# Fitting a helical minibinder to PyrR

A surface that mixes charged and nonpolar side chains poses a chemical problem: a binder must cover the greasy groups while leaving the charges with water or a suitable partner. The site considered here, formed largely from a helix and several loops, belongs to PyrR, the bifunctional pyr operon transcriptional regulator/uracil phosphoribosyltransferase from Verrucomicrobiota.

Target sequence: MLVKKTIDSEEIVAAIGKMADAIATAHPKADNLVLAGIANGGISLCTLLEKELAKRLGTSIPKAIIDISFHRDDIGQNPITKEVQATHMATDPEDSTIILVDDVLFSGRTVRAAIAEVLTIGRPYQVELAVLVDRGNRRLPFAANYTGIVEDTTPQQKVMVNLDLDKPTESSIEITEA

Starting binder, 63 residues: SEEERRAYDEWQRAYNRKFAEYKGLHERNGKVSDKDHEAFVKWLHESFDEFEARIAAIKAREQ

Structure prediction before any mutation:
């Protein structure tokens, strides 16, 4: 159990701010914009990102949760993924820009599942992707539109993202050797 | 690798062509029919399957 690298809360907060800046620049009027957190890892990030984006745009941004009960990155370790079977989207996705939000981008299989769910429920104008950590090792043709932190990792390394909504100074990202 | 980049570029060109066809249907009819939407989604899933298989083969050779 050897921790190779830790990214502290100060760097995480700065990365989220950078992501919010980029989104605000790309969508200055927030026209038909929705932030969709990919359950479960993306939900906390989506909340934090919406807070920062709302400050920059002067308006709150609709949030959604995309449930992909079979996502690859927590198989067998998180029974919560079986609890959430339905997507919660208060805004009709027709002709909207949906920004998918996730904590870690790895193979891209989670993003593929989220795109499938969005296309099942509606026909958005476009789908963009925001991730806190791009760890490489892609197996699918996805690149995030908004990336907080880039870390080159091997497939054997583990990336753990801990976001604390109540105590931001306790948020961390840990890269460990397997 | 250059081989992985070529795979990505080829997928992107195929996607751009397919999406342009889809948008053309939207512009002519104001809305894409359920049948045409389902065909696009089916193509998209198949293209992801093909891409993933191609990348797996490339990675196996380059390890």
């Amino acid at each position: 159990m050897l921790v190779k690298k830790t990214i502290d809360s100060e760097e995480i907060v700065a990365a989220i701010g950078k992501m919010a800046d980029a989104i605000a620049t790309a969508h200055p009027k927030a026209d038909n914009l929705v932030l969709a957190g990919i359950a479960n890892g993306g939900i906390s990030l989506c909340t934090l990102l919406e807070k920062e984006l709302a400050k920059r745009l002067g308006t709150s941004i609709p949030k959604a949760i995309i449930d992909i009960s079979f996502h690859r990155d927590d198989i067998g370790q998180n029974p919560i993924t079986k609890e959430v079977q339905a997507t919660h989207m208060a805004t009709d996705p027709e002709d909207s820009t949906i920004i998918l939000v996730d904590d870690v981008l790895f193979s891209g299989r989670t993003v593929r599942a989220a795109i499938a769910e969005v296309l099942t429920i509606g026909r958005p104008y476009q789908v963009e992707l925001a991730v806190l950590v791009d760890r490489g090792n892609r197996r699918l043709p996805f690149a995030a539109n908004y990336t907080g932190i880039v870390e080159d990792t091997t497939p054997q390394q583990k990336v753990m993202v801990n976001l604390d909504l109540d105590k931001p100074t306790e948020s961390s990202i840990e890269i460990t050797e397997a | 690798s250059e081989e992985e980049r070529r795979a990505y570029d080829e997928w992107q060109r195929a996607y751009n062509r397919k999406f342009a066809e889809y948008k053309g249907l939207h512009e002519r009819n104001g809305k894409v029919s359920d049948k045409d939407h389902e065909a696009f989604v089916k193509w998209l899933h198949e293209s992801f399957d093909e891409f993933e298989a191609r990348i797996a083969a490339i990675k196996a050779r380059e390890q």

All structures and binding effects described here are computed, and none is measured. Each trial makes one or more swaps in the parent, the best design so far. Residues belong to the binder unless assigned to PyrR or the target.

## The two helices and their connecting loop

Trial 1 combines Y8S in helix 1 with F48D and I55E in helix 2. The starting design cannot be placed reliably on PyrR, so its contacts are unknown. The modelled interaction gets weaker, and the placement remains uncertain. Losing three bulky side chains may cost packing within the binder or against the target.

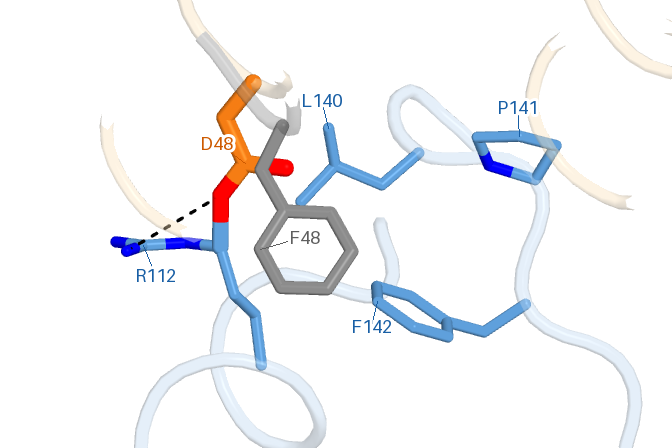
F48D near target R112, L140, P141 and F142, with the old side chain gray, the new one orange and target residues blue. Dashes in these pictures mark polar contacts in a single prediction; the text goes by what most predictions agree on, which may be fewer bonds.

Trial 2 makes S33E in the loop and L44R in helix 2, again with no known contacts to lose. The result is a weaker predicted interaction, with no dependable structure to explain it.

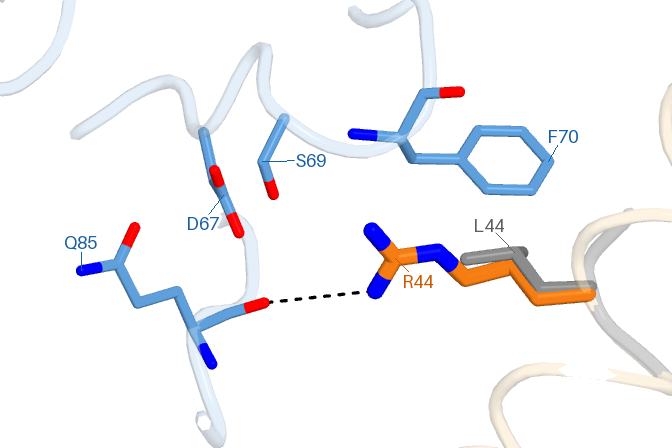
L44R with target D67, S69, F70 and Q85, the old binder overlaid on the new pose.

Trial 3 replaces a lysine of uncertain role in each helix, through K23Y and K59Q. The computed interaction weakens. The binder still has no settled position, and neither swap can be singled out.

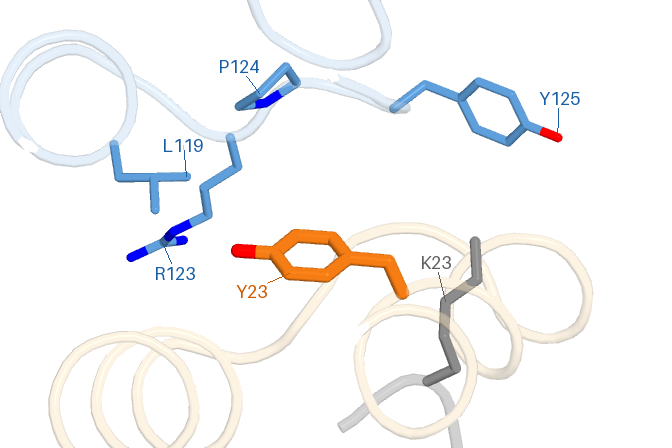
K23Y beside target L119, R123, P124 and Y125.

Trial 4 returns to two helix 2 positions of the starting design with F48E and I55W. This pair weakens the modelled interaction, and contacts remain unresolved. Both trials with an acid at 48 fare poorly, but both also alter 55.

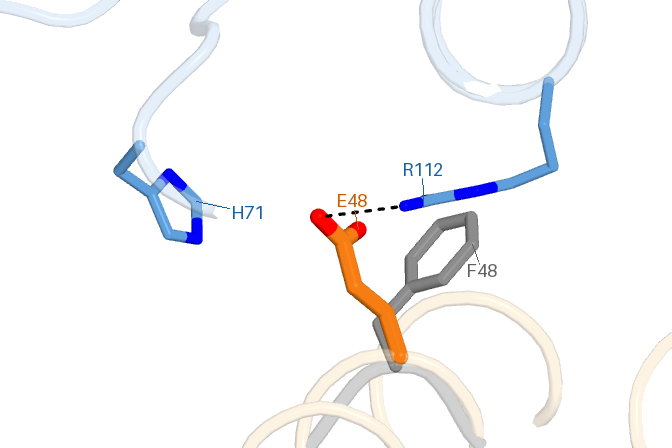
F48E with target H71 and R112, the old binder overlaid on the new pose.

Trial 5 makes K23R alone, replacing a lysine whose partners are unknown. The predicted interaction gets stronger, and this design becomes the parent. The binder now has a credible placement, with R23 against target Y125 and Q126. Arginine keeps the positive charge, so its broad, flat guanidinium group probably supplies better packing.

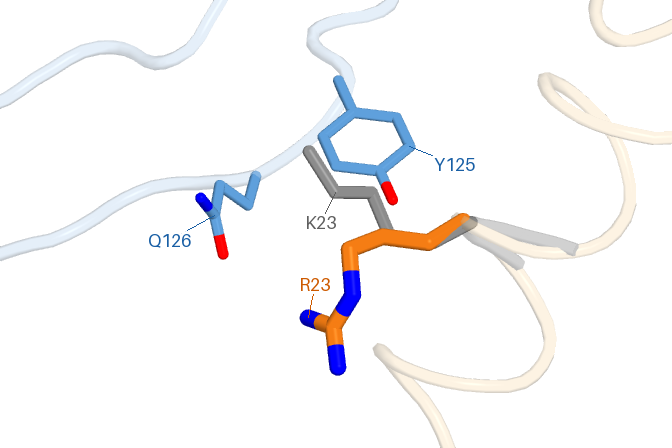
K23R with target Y125 and Q126, the old binder overlaid on the new pose.

## Facing the target's loops

Trial 6 tests H26V in helix 1. The histidine rests against target D95, R123, P124 and Y125, and hydrogen-bonds to the backbone of R123 and P124. With valine, the modelled interaction becomes much weaker and the placement is again unreliable. A short, branched side chain probably replaces neither the ring's surface nor its hydrogen bonds.

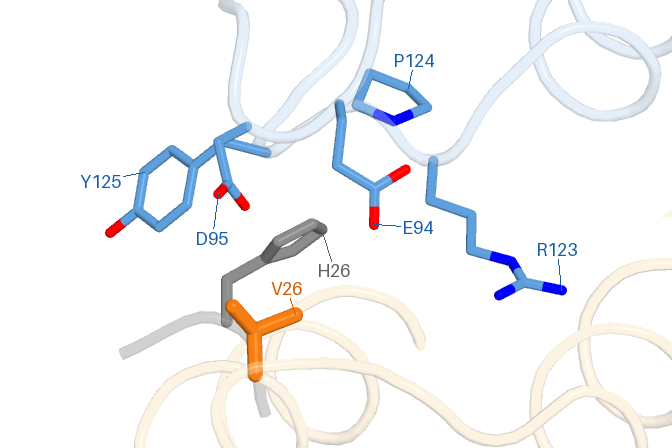
H26V among target E94, D95, R123, P124 and Y125.

In trial 7, F51L removes a helix 2 ring that touches target L140 and P141. The predicted interaction is essentially unchanged, so F51 stays. Leucine only grazes target P141, but Y15 gains contact with target F142 and H45 hydrogen-bonds to target R112, which may offset the loss.

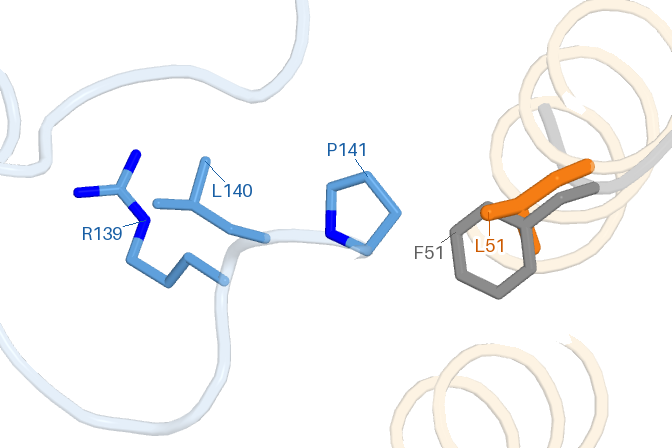
F51L near target R139, L140 and P141.

Trial 8, F48W, enlarges a ring lying against target R112, P141 and F142. The computed interaction holds about level, and the parent keeps F48. Tryptophan also reaches target I115, while E52 shifts its salt bridge from target R112 to R109. The rearrangement apparently brings little net benefit.

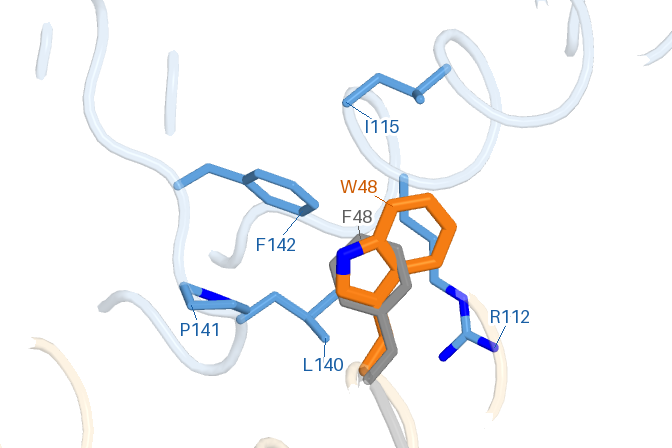
F48W with target R112, I115, L140, P141 and F142.

## The target helix and its neighbours

Trial 9 makes L44F, where leucine only brushes I115 and L119 on the target helix. The modelled interaction grows much stronger, and the swap is carried forward. F44 packs against target R112, I115 and F142, while Y15 also gains contact with that phenylalanine. The larger side chain probably fills space between the target's helix and loop that leucine leaves open.

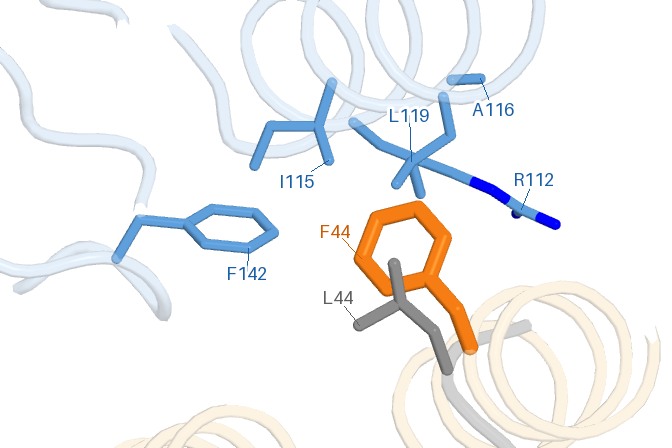
L44F beside target R112, I115, A116, L119 and F142.

Trial 10, W11Y, changes a helix 1 residue touching target P141 and F142. A stronger predicted interaction makes this the new parent. Tyrosine keeps both partners, while F44 gains target L119 and F48 gains target R109, although some polar contacts to target R112 disappear. The smaller ring may let helix 2 settle more favourably.

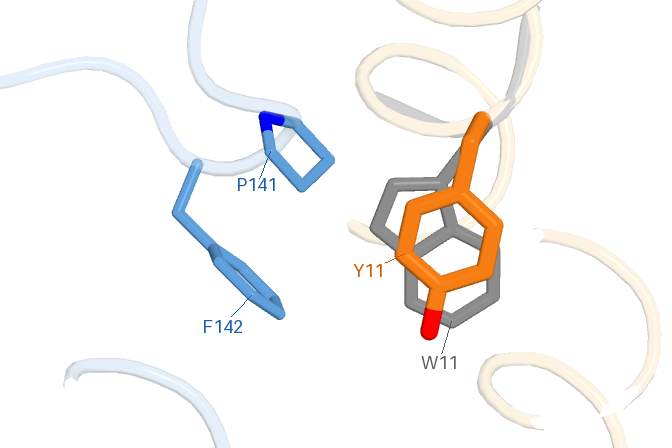
W11Y next to target P141 and F142.

Trial 11 applies F40V to a helix 2 ring resting on target L119. The computed interaction gets weaker. Valine makes no lasting contact, and F19 leaves target Q126 and V127 for L119. F40 thus seems both to cover the target leucine and to keep F19 in place.

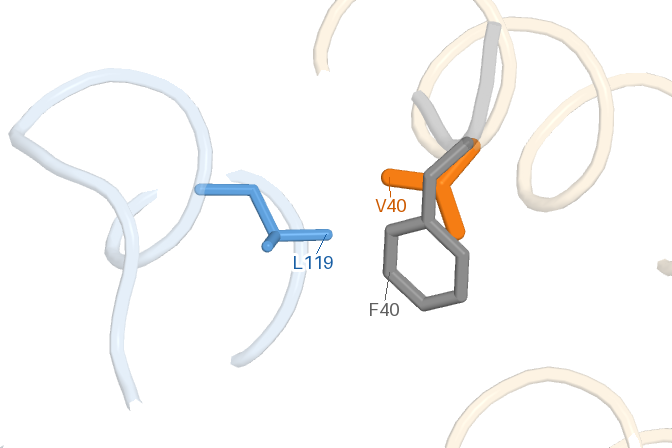
F40V opposite target L119.

Trial 12 combines F19S, H26R and F40N. In the parent, F19 touches target Q126 and V127, H26 meets target D95 and the R123 to Y125 loop, and F40 covers target L119. The modelled interaction weakens sharply, leaving no trustworthy placement. Losing three rings probably removes too much packing, though their shares cannot be separated.

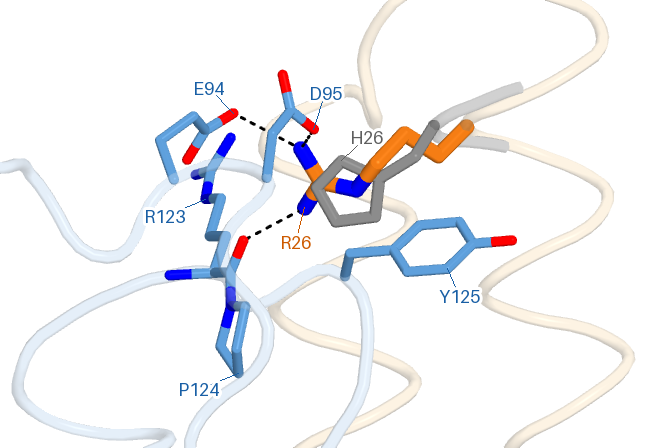
H26R among target E94, D95, R123, P124 and Y125.

Trial 13 pairs F48W with E62Q. F48 now touches target G108, R109, R112 and F142, whereas E62 has no persistent partner. The predicted interaction strengthens, and both swaps enter the parent. W48 keeps those contacts and adds target P141. Tryptophan may fit better now that F44 and Y11 are present, but removing the charge at 62 could also contribute.

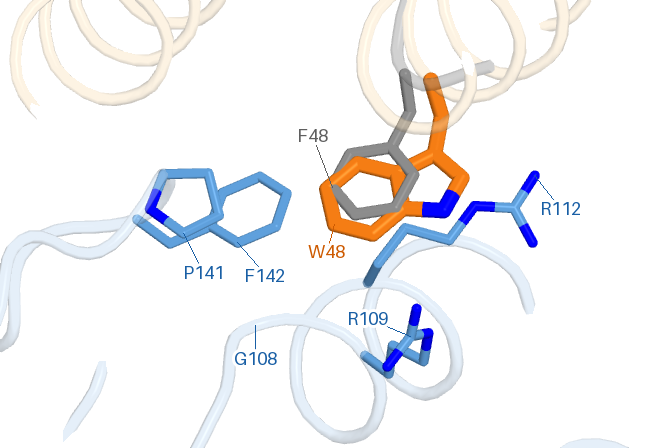
F48W with target G108, R109, R112, P141 and F142.

## The flanks of the interface

Trial 14 makes Y8W, D9K and Y11N in helix 1. Y8 lies against target R139 and L140, D9 skims target R139, and Y11 touches target P141 and F142. Together the swaps weaken the modelled interaction and are dropped. W8 spreads across target R138 to P141, but K9 finds no regular partner, N11 and F44 lose target F142, and Q12 loses its hydrogen bond to the target L140 backbone. These losses may outweigh the larger ring's reach.

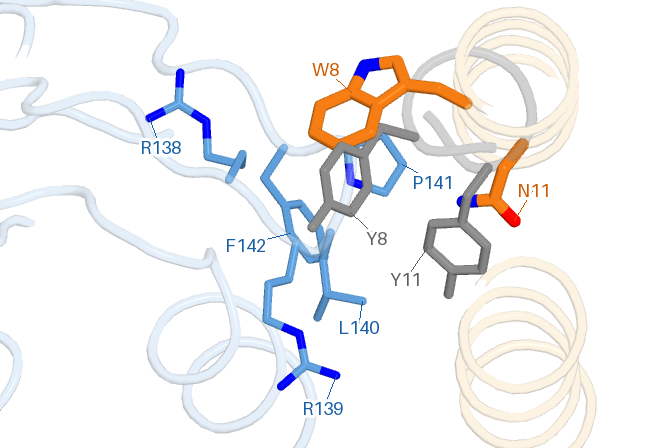
Y8W and Y11N along target R138, R139, L140, P141 and F142.

Trial 15 tests H37W in helix 2. The histidine touches target L119 and R123 and hydrogen-bonds to that leucine's backbone. The computed interaction comes out weaker, so H37 stays. Tryptophan adds target G122 but loses the hydrogen bond, and H26 loses its own bond to the target R123 backbone. The extra bulk probably disturbs the fit around this loop.

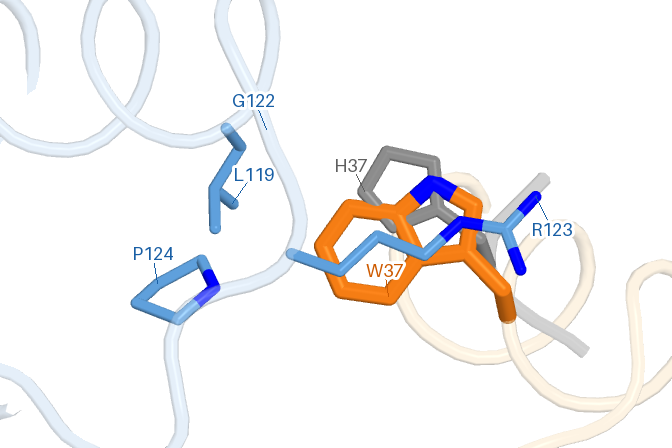
H37W near target L119, G122, R123 and P124.

Trial 16 combines Y11Q, Q12R and H26F. Y11 touches target P141 and F142, while Q12 touches target P141 and bonds to the L140 backbone. H26 both packs and hydrogen-bonds at target D95 and the R123 to Y125 loop. The modelled interaction gets stronger, and all three swaps are kept.

Q11 and R12 both touch target P141, and Y8 gains hydrogen bonds to the backbone of target R138 and R139. F26 gives up histidine's hydrogen bonds but retains its packing partners and adds target E94. Set beside the valine and arginine variants, this suggests that an aromatic ring matters more at 26 than hydrogen bonding does, although no single swap can take credit for the gain.

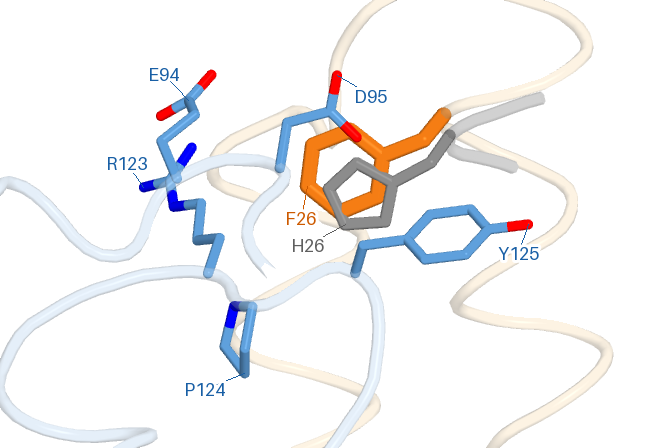
H26F among target E94, D95, R123, P124 and Y125.

## The assembled interface

The best design is that of trial 16, carrying W11Q, Q12R, K23R, H26F, L44F, F48W and E62Q relative to the start. Its modelled interaction is much stronger than the starting design's, and its interface is predicted with confidence.

Final sequence: SEEERRAYDEQRRAYNRKFAEYRGLFERNGKVSDKDHEAFVKWFHESWDEFEARIAAIKARQQ

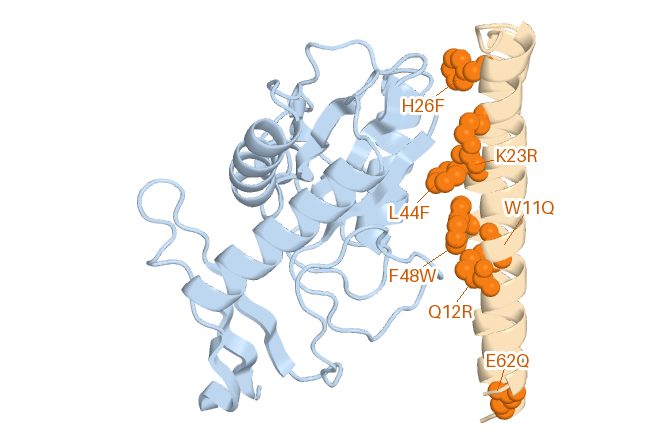
The final complex, with PyrR pale blue, the binder pale orange and side chains that differ from the start as orange spheres.

The predictions favour aromatic side chains along helix 2. F40 and F44 cover the target helix around I115 and L119, and W48 spans target R112 and the L140 to F142 loop. Phenylalanine at 44 has the clearest support, whereas 51 tolerates leucine. On helix 1, they favour arginine at 23 and a ring at 26 against target Y125, with F19 on the adjoining target strand and Y8 at target R139 and P141. Position 11 does not appear to need a large ring.

Polar contacts border this packing. H37 bonds to the target backbone, and D34, D49 and E52 form salt bridges with target arginines, though no trial tests these acids. The predictions disfavour valine at 26 or 40 and tryptophan at 37. Less certainly, because the evidence comes from combined swaps, they also disfavour charge at 44 or 48 and the replacement of several interface rings with polar side chains.